Ranking nanobody variants against the venom peptide HsVx1

The target is the venom peptide HsVx1 from Heterometrus spinifer.

Target sequence: AGESCQVGGSAIPVGKTKQELCNLYECATDSNRVVLKKLTCAEQAVKTGCRSVPGDANAPFPDCCPTTLCRGRQWDH

Starting nanobody, numbered sequentially along the chain: EVQLLESGGGLVQPGGSLRLSCAASNFTIVYYASSWVRQAPGKGPEWVSGIVGRRGRVYYADSVKGRFTISRDNSKNTLYLQMNSLRAEDTAVYYCARSSPGQADGDFDYRGQGTLVTVSS

Backbone model:
Amino acid sequence: AGESCQVGGSAIPVGKTKQELCNLYECATDSNRVVLKKLTCAEQAVKTGCRSVPGDANAPFPDCCPTTLCRGRQWDH
Amino acid sequence: EVQLLESGGGLVQPGGSLRLSCAASNFTIVYYASSWVRQAPGKGPEWVSGIVGRRGRVYYADSVKGRFTISRDNSKNTLYLQMNSLRAEDTAVYYCARSSPGQADGDFDYRGQGTLVTVSS
């Protein structure tokens, strides 16, 4: 049988992904071991001079994630 | 381990063009935000451009808008920067950098070693 990762009651074959809400589960190999990776949206901290661009909740990851943009000012050193 | 490798830099005259490439290894580039950041001699790093999401939303610093184009080839896991109408002030080491998709233009967790672009007569 093919290698897979278990996520709840679902199996994800190696090399495949499954999205739940805006979380992406990726079944991969690392050093010949099957590993489940979970990718999530970053926490958004809105700083002065930055804006948040909302994600599209119905879009595939990562387009469902909101994004913070700060490029109207120079980098802090 | 995550790796980013830049290439395509060189010496070019003002008004010239260069295309930079950044090969990503051991992660899927489309799941993250990807940026070009540059550092001129004796200066701090400057964010240049970013691309986010499967849709490929693109963003540019005002200093390069209209002259540079960021793009991505997901099948090759590679990021590109097409630089046109180059000016002496574009001279810098250019790095590609990765961040979470929620941080389109900062908070980078990985970058490459860089590729040098020199714009000089």

However plausible they look, all structures and binding effects here are computed predictions, not measurements.

Q: With the starting nanobody as the template, what do the substitutions R55G and G102T do?

A: The mutant ranks far lower. In the template, CDR2's Arg55 forms a salt bridge with target Asp63, while CDR3's Gly102 hydrogen-bonds through its backbone to target Gln44 and Thr68. The mutant cannot be placed reliably, so lost charge pairing and crowding by the branched threonine are only possible explanations.

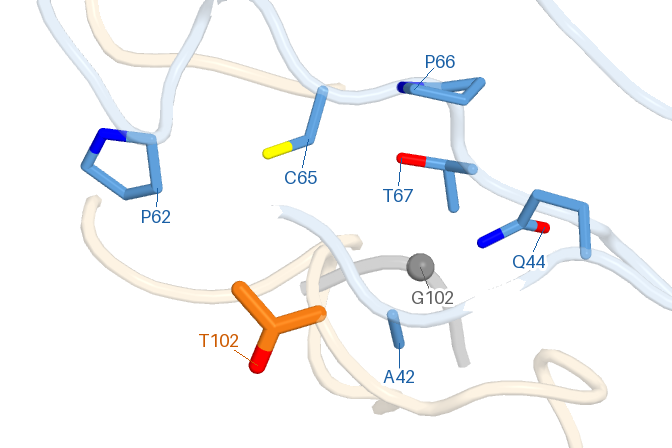
G102T near target Ala42, Gln44 and Pro66, with the old residue in gray, the new in orange and the target's residues in blue. Dashes in these pictures mark polar contacts in a single prediction; only those that persist from model to model count as bonds in the text.

Q: How does G53P fare together with G102Y?

A: It underperforms in silico, with no dependable binding geometry. Binder Gly53 only grazes target Pro62 and Asp63. Proline could restrict the CDR2 backbone, or tyrosine could be too large for position 102.

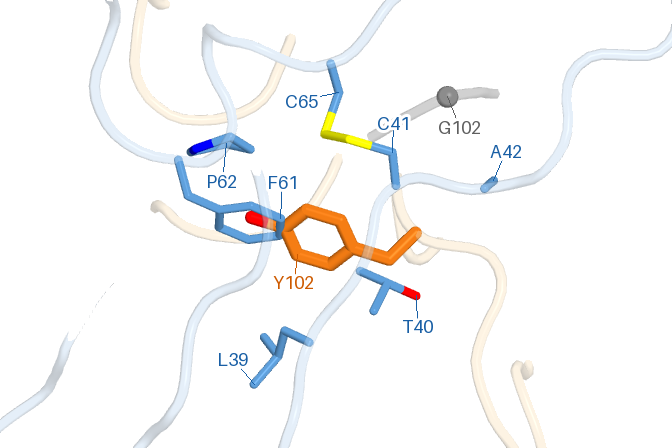
G102Y overlaid on the template's pose, near target Leu39, Cys41 and Phe61.

Q: What about D105P with F108L?

A: The calculation disfavors the pair and leaves its contacts uncertain. Binder Asp105 hydrogen-bonds to the backbone of target Cys70 and Arg71, and binder Phe108 rests against target Trp75. Proline lacks the carboxylate for those bonds and leucine lacks an aromatic face, so either could be responsible.

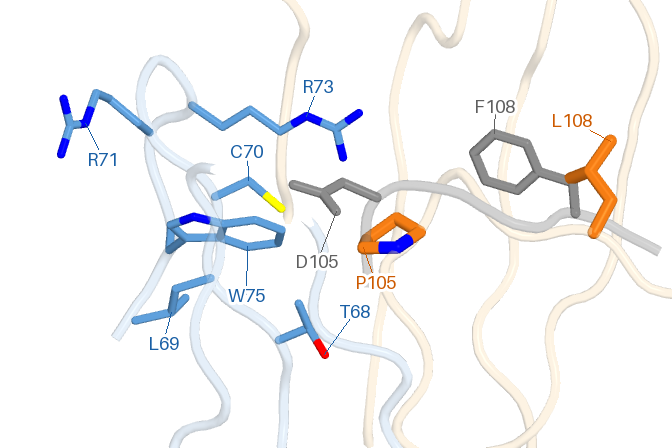
D105P and F108L with target Cys70, Arg71 and Trp75.

Q: Where does a mutant carrying Y32R and G102Q rank?

A: Far lower than the template. Binder Tyr32 lies against target Leu39, a hydrophobic partner that probably suits arginine less well, and glutamine adds bulk where Gly102 approaches the target backbone. No trustworthy complex emerges to check either idea.

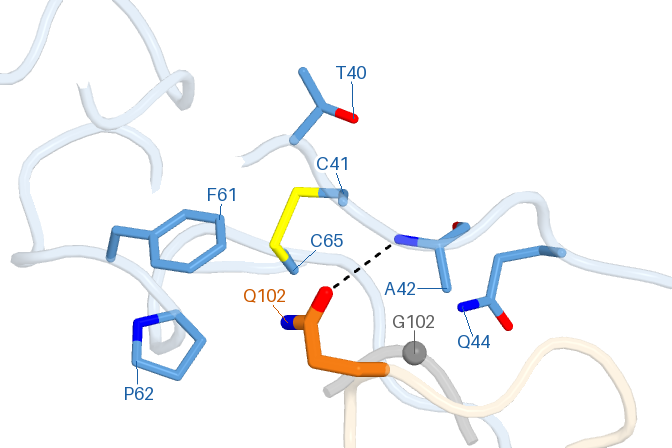
G102Q beside target Cys41, Gln44 and Phe61.

Q: What happens with Y31I and S100W?

A: This mutant ranks lower, and its placement is unresolved. Binder Tyr31 covers a hydrophobic patch of target Leu24, Leu39 and Phe61, while the small binder Ser100 sits against target Ala42. Isoleucine may cover the patch less fully, or tryptophan may not fit.

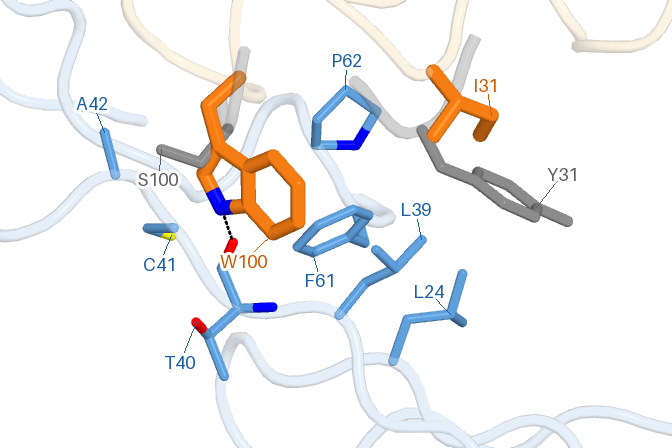
Y31I and S100W among target Leu24, Leu39, Ala42 and Phe61.

Q: How do G53M and S100N compare with the template?

A: Together they outperform it in silico, and this mutant becomes the template. Binder Met53 presses against target Asp63, which glycine hardly reached, and Asn100 keeps serine's contact with target Ala42. Elsewhere, binder Tyr59 and Lys65 gain contacts with target Arg73 and Asp76, respectively. Fuller packing may explain the gain, but neither substitution can take the credit alone.

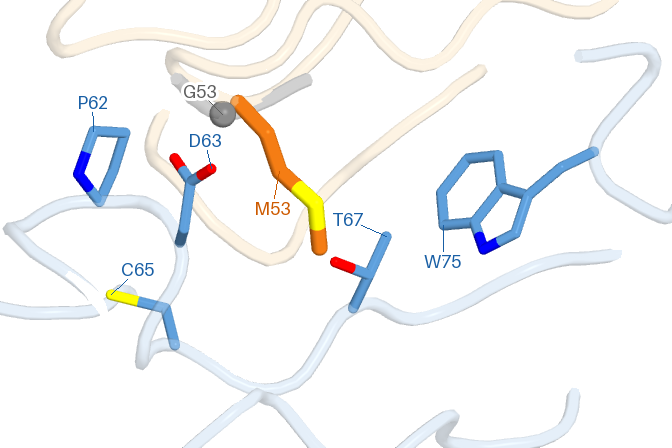
G53M near target Pro62, Asp63 and Trp75.

Q: What does G106D do on its own?

A: It ranks far higher and is carried forward in the template. Binder Gly106 had no lasting contact, whereas Asp106 forms salt bridges with target Lys47 and Arg71 and touches Cys70. A carboxylate between positive side chains is the likely benefit. The interface also shifts: backbone-to-backbone bonding with target Thr68 passes from binder Gly102 to Asp105, Gly102 pairs with target Pro66, and binder Arg55 loses its salt bridge.

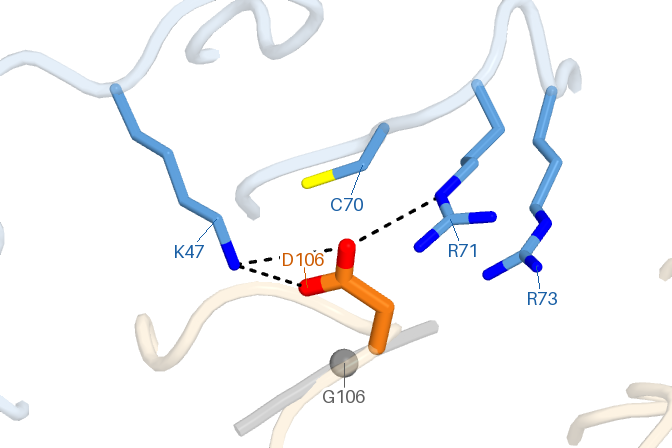
G106D with target Lys47, Cys70, Arg71 and Arg73.

Q: What follows from adding G102F and A104S?

A: The mutant is strongly disfavored by the calculation, with no reliable docked arrangement. Binder Gly102 bonds to target Pro66 and Thr68, and Ala104 brushes the surface around target Gln44 and Cys50. Larger residues might push this stretch of CDR3 away.

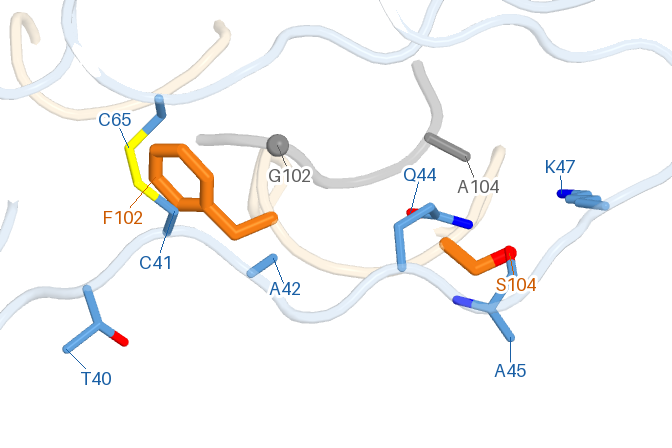
G102F and A104S overlaid on the template's pose, near target Cys41, Gln44 and Lys47.

Q: And G102E alone?

A: It ranks far lower, showing that replacing this glycine can be costly by itself. The new contacts cannot be established. Since every mutant that alters Gly102 falls behind, whatever the charge, limited room or a need for glycine's backbone flexibility seems the likeliest cause.

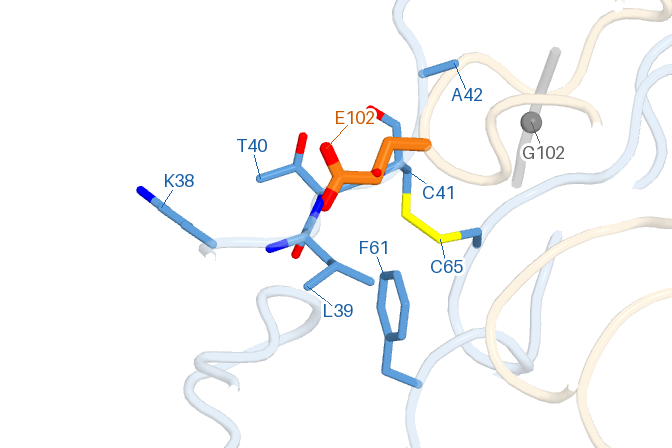
G102E overlaid on the template's pose, near target Leu39, Cys41 and Phe61.

Q: What is the effect of V58N with P101M?

A: The pair underperforms badly in silico. Binder Val58 pairs its backbone with target Asp76 and His77, but Asn58 makes no stable contact, and binder Lys65 loses its salt bridge to Asp76. Met101 keeps proline's contacts with target Ala42, Pro62 and Cys65 but leaves Phe61. Losses at either site could matter.

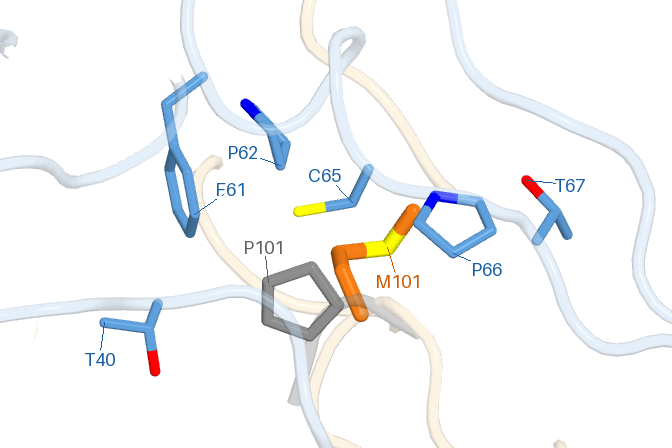
P101M beside target Phe61, Pro62 and Cys65.

Q: How does the calculation treat R54E and Y59H?

A: It disfavors them heavily. Binder Arg54 lies on target Pro60 and bonds to the Phe61 backbone, while Glu54 retains only its own backbone bond to target Asp63, whose charge may repel it. Binder Tyr59 spans target Leu69, Arg73, Gln74 and Trp75, but the smaller histidine reaches only Trp75. The return of binder Arg55's salt bridge does not compensate.

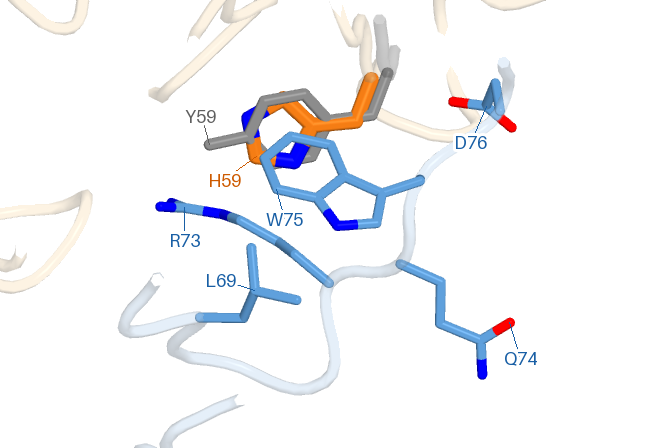
Y59H with target Leu69, Arg73, Gln74 and Trp75.

Q: What if R54F is combined with D105I?

A: The result ranks far lower and has no convincing fit. Binder Asp105 now forms a salt bridge with target Arg73 and a hydrogen bond to the Cys70 backbone. Hydrophobic side chains can reproduce neither these interactions nor Arg54's bond to target Phe61, which plausibly explains the drop.

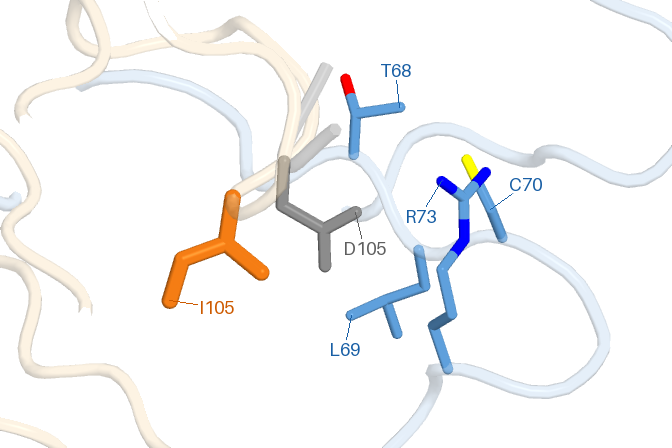
D105I among target Thr68, Leu69, Cys70 and Arg73.

Q: How does V58T fare?

A: It underperforms in silico. Binder Thr58 preserves the backbone bonds to target Asp76 and His77 but loses valine's packing against His77. The two side chains are nearly the same shape, suggesting that a nonpolar surface matters here, as the V58N mutant also hints.

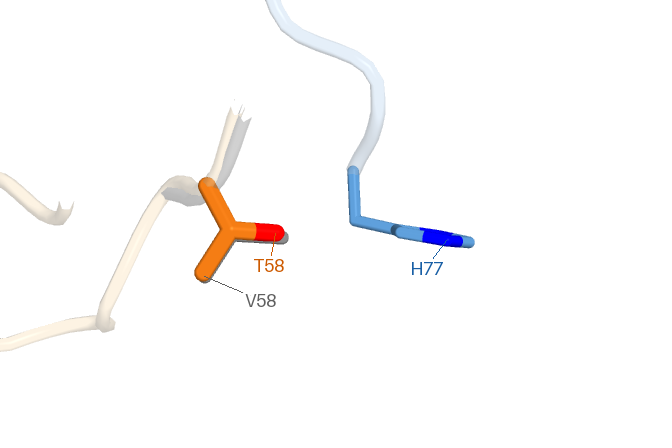
V58T next to target His77.

Q: What comes of R57S with Y59F?

A: This mutant ranks far lower. Binder Arg57 lies along target Trp75 and His77 and bonds to the His77 backbone, whereas the short serine holds neither. Phe59 keeps only target Leu69 of tyrosine's partners. Despite some new contacts elsewhere, the predicted grip on the target's tail looks looser, though the role of tyrosine's hydroxyl is not isolated.

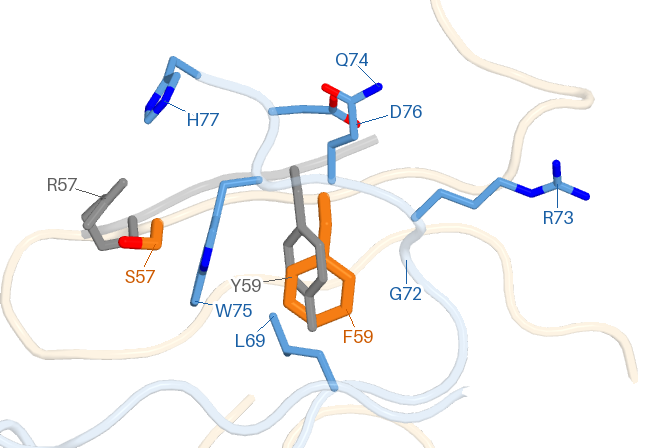
Y59F and R57S with target Leu69, Arg73, Trp75 and His77.

Q: And R57S paired with A104Y?

A: The calculation strongly disfavors it and settles on no clear orientation. Besides removing Arg57's long side chain, this mutant puts a large ring where binder Ala104 skims target Gln44, Lys47 and Cys50, possibly crowding them.

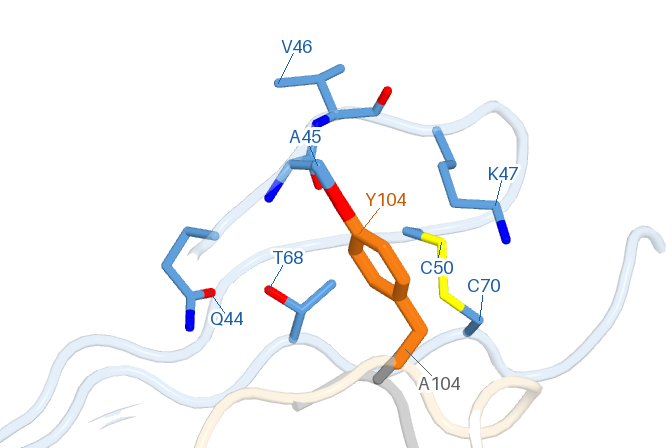
A104Y near target Gln44, Lys47, Cys50 and Cys70.

Q: Where do V52M and D105W land?

A: They rank far lower, without a credible model of the complex. Binder Val52 touches target Trp75, and the longer methionine may fit there less neatly. Tryptophan, like proline and isoleucine before it, removes Asp105's carboxylate, although each comes with a second substitution.

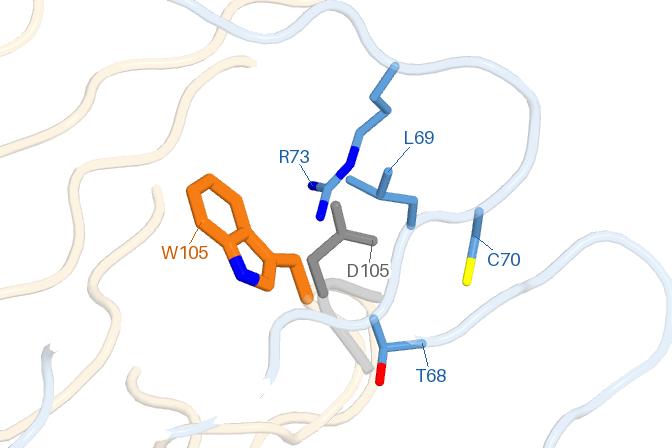
D105W beside target Thr68, Leu69, Cys70 and Arg73.

Q: What do Y31L and Q103H change?

A: The mutant underperforms by a wide margin in silico. Binder Leu31 still meets target Leu24, Leu39 and Phe61 but loses Glu26, and neighboring binder Asn26 and Thr28 lose their bonds to target Lys37 and Glu26. His103 contacts target Ala42 and bonds to the Glu43 backbone, where glutamine made only glancing contact. The CDR1 losses may outweigh such gains, but the contacts do not clearly explain so large a drop.

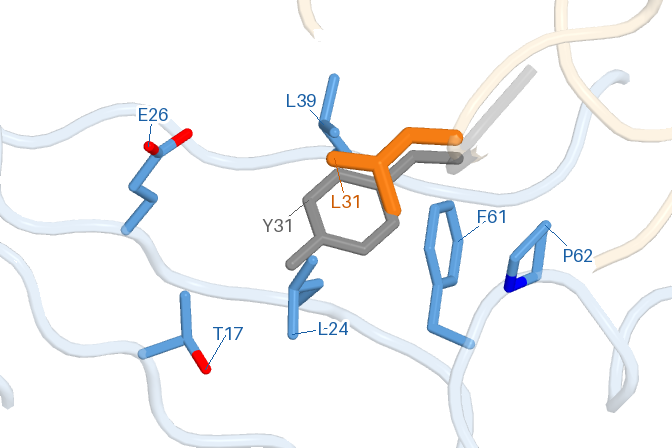
Y31L among target Leu24, Glu26, Leu39 and Phe61.

The best variant in the series carries G53M, S100N and G106D. It ranks far higher than the start, and its interface is predicted with moderate confidence.

Its sequence: EVQLLESGGGLVQPGGSLRLSCAASNFTIVYYASSWVRQAPGKGPEWVSGIVMRRGRVYYADSVKGRFTISRDNSKNTLYLQMNSLRAEDTAVYYCARSNPGQADDDFDYRGQGTLVTVSS

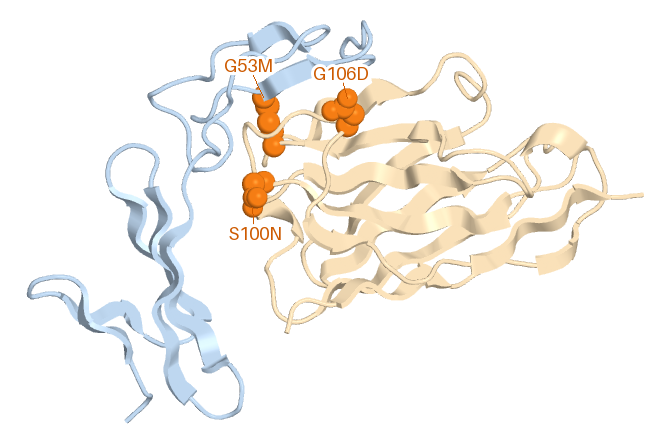
The whole final complex, with the target pale blue, the binder pale orange and the side chains from G53M, S100N and G106D as orange spheres.

Against HsVx1, the predictions favor a CDR3 that runs close along the target backbone and then presents acidic side chains. Binder Asp105, Asp106 and Asp107 meet a basic patch of target Lys47, Arg71 and Arg73, with the clearest evidence for Asp106. Just before them, glycine is preferred at 102, and probably proline at 101 and a small residue at 104.

In CDR2, the predictions favor nonpolar Val58, flanked by Arg57 and Tyr59, against the target's C-terminal tail, and Arg54 reaching the backbone of target Phe61. In CDR1, Tyr31 and Tyr32 cover the hydrophobic patch around target Leu39. Apart from Val58, these preferences rest on paired substitutions, as does the case for Met53 and Asn100. The changes to avoid, by these predictions, are adding a side chain at binder position 102, removing the carboxylate at 105, and shortening the residues that hold the target's tail.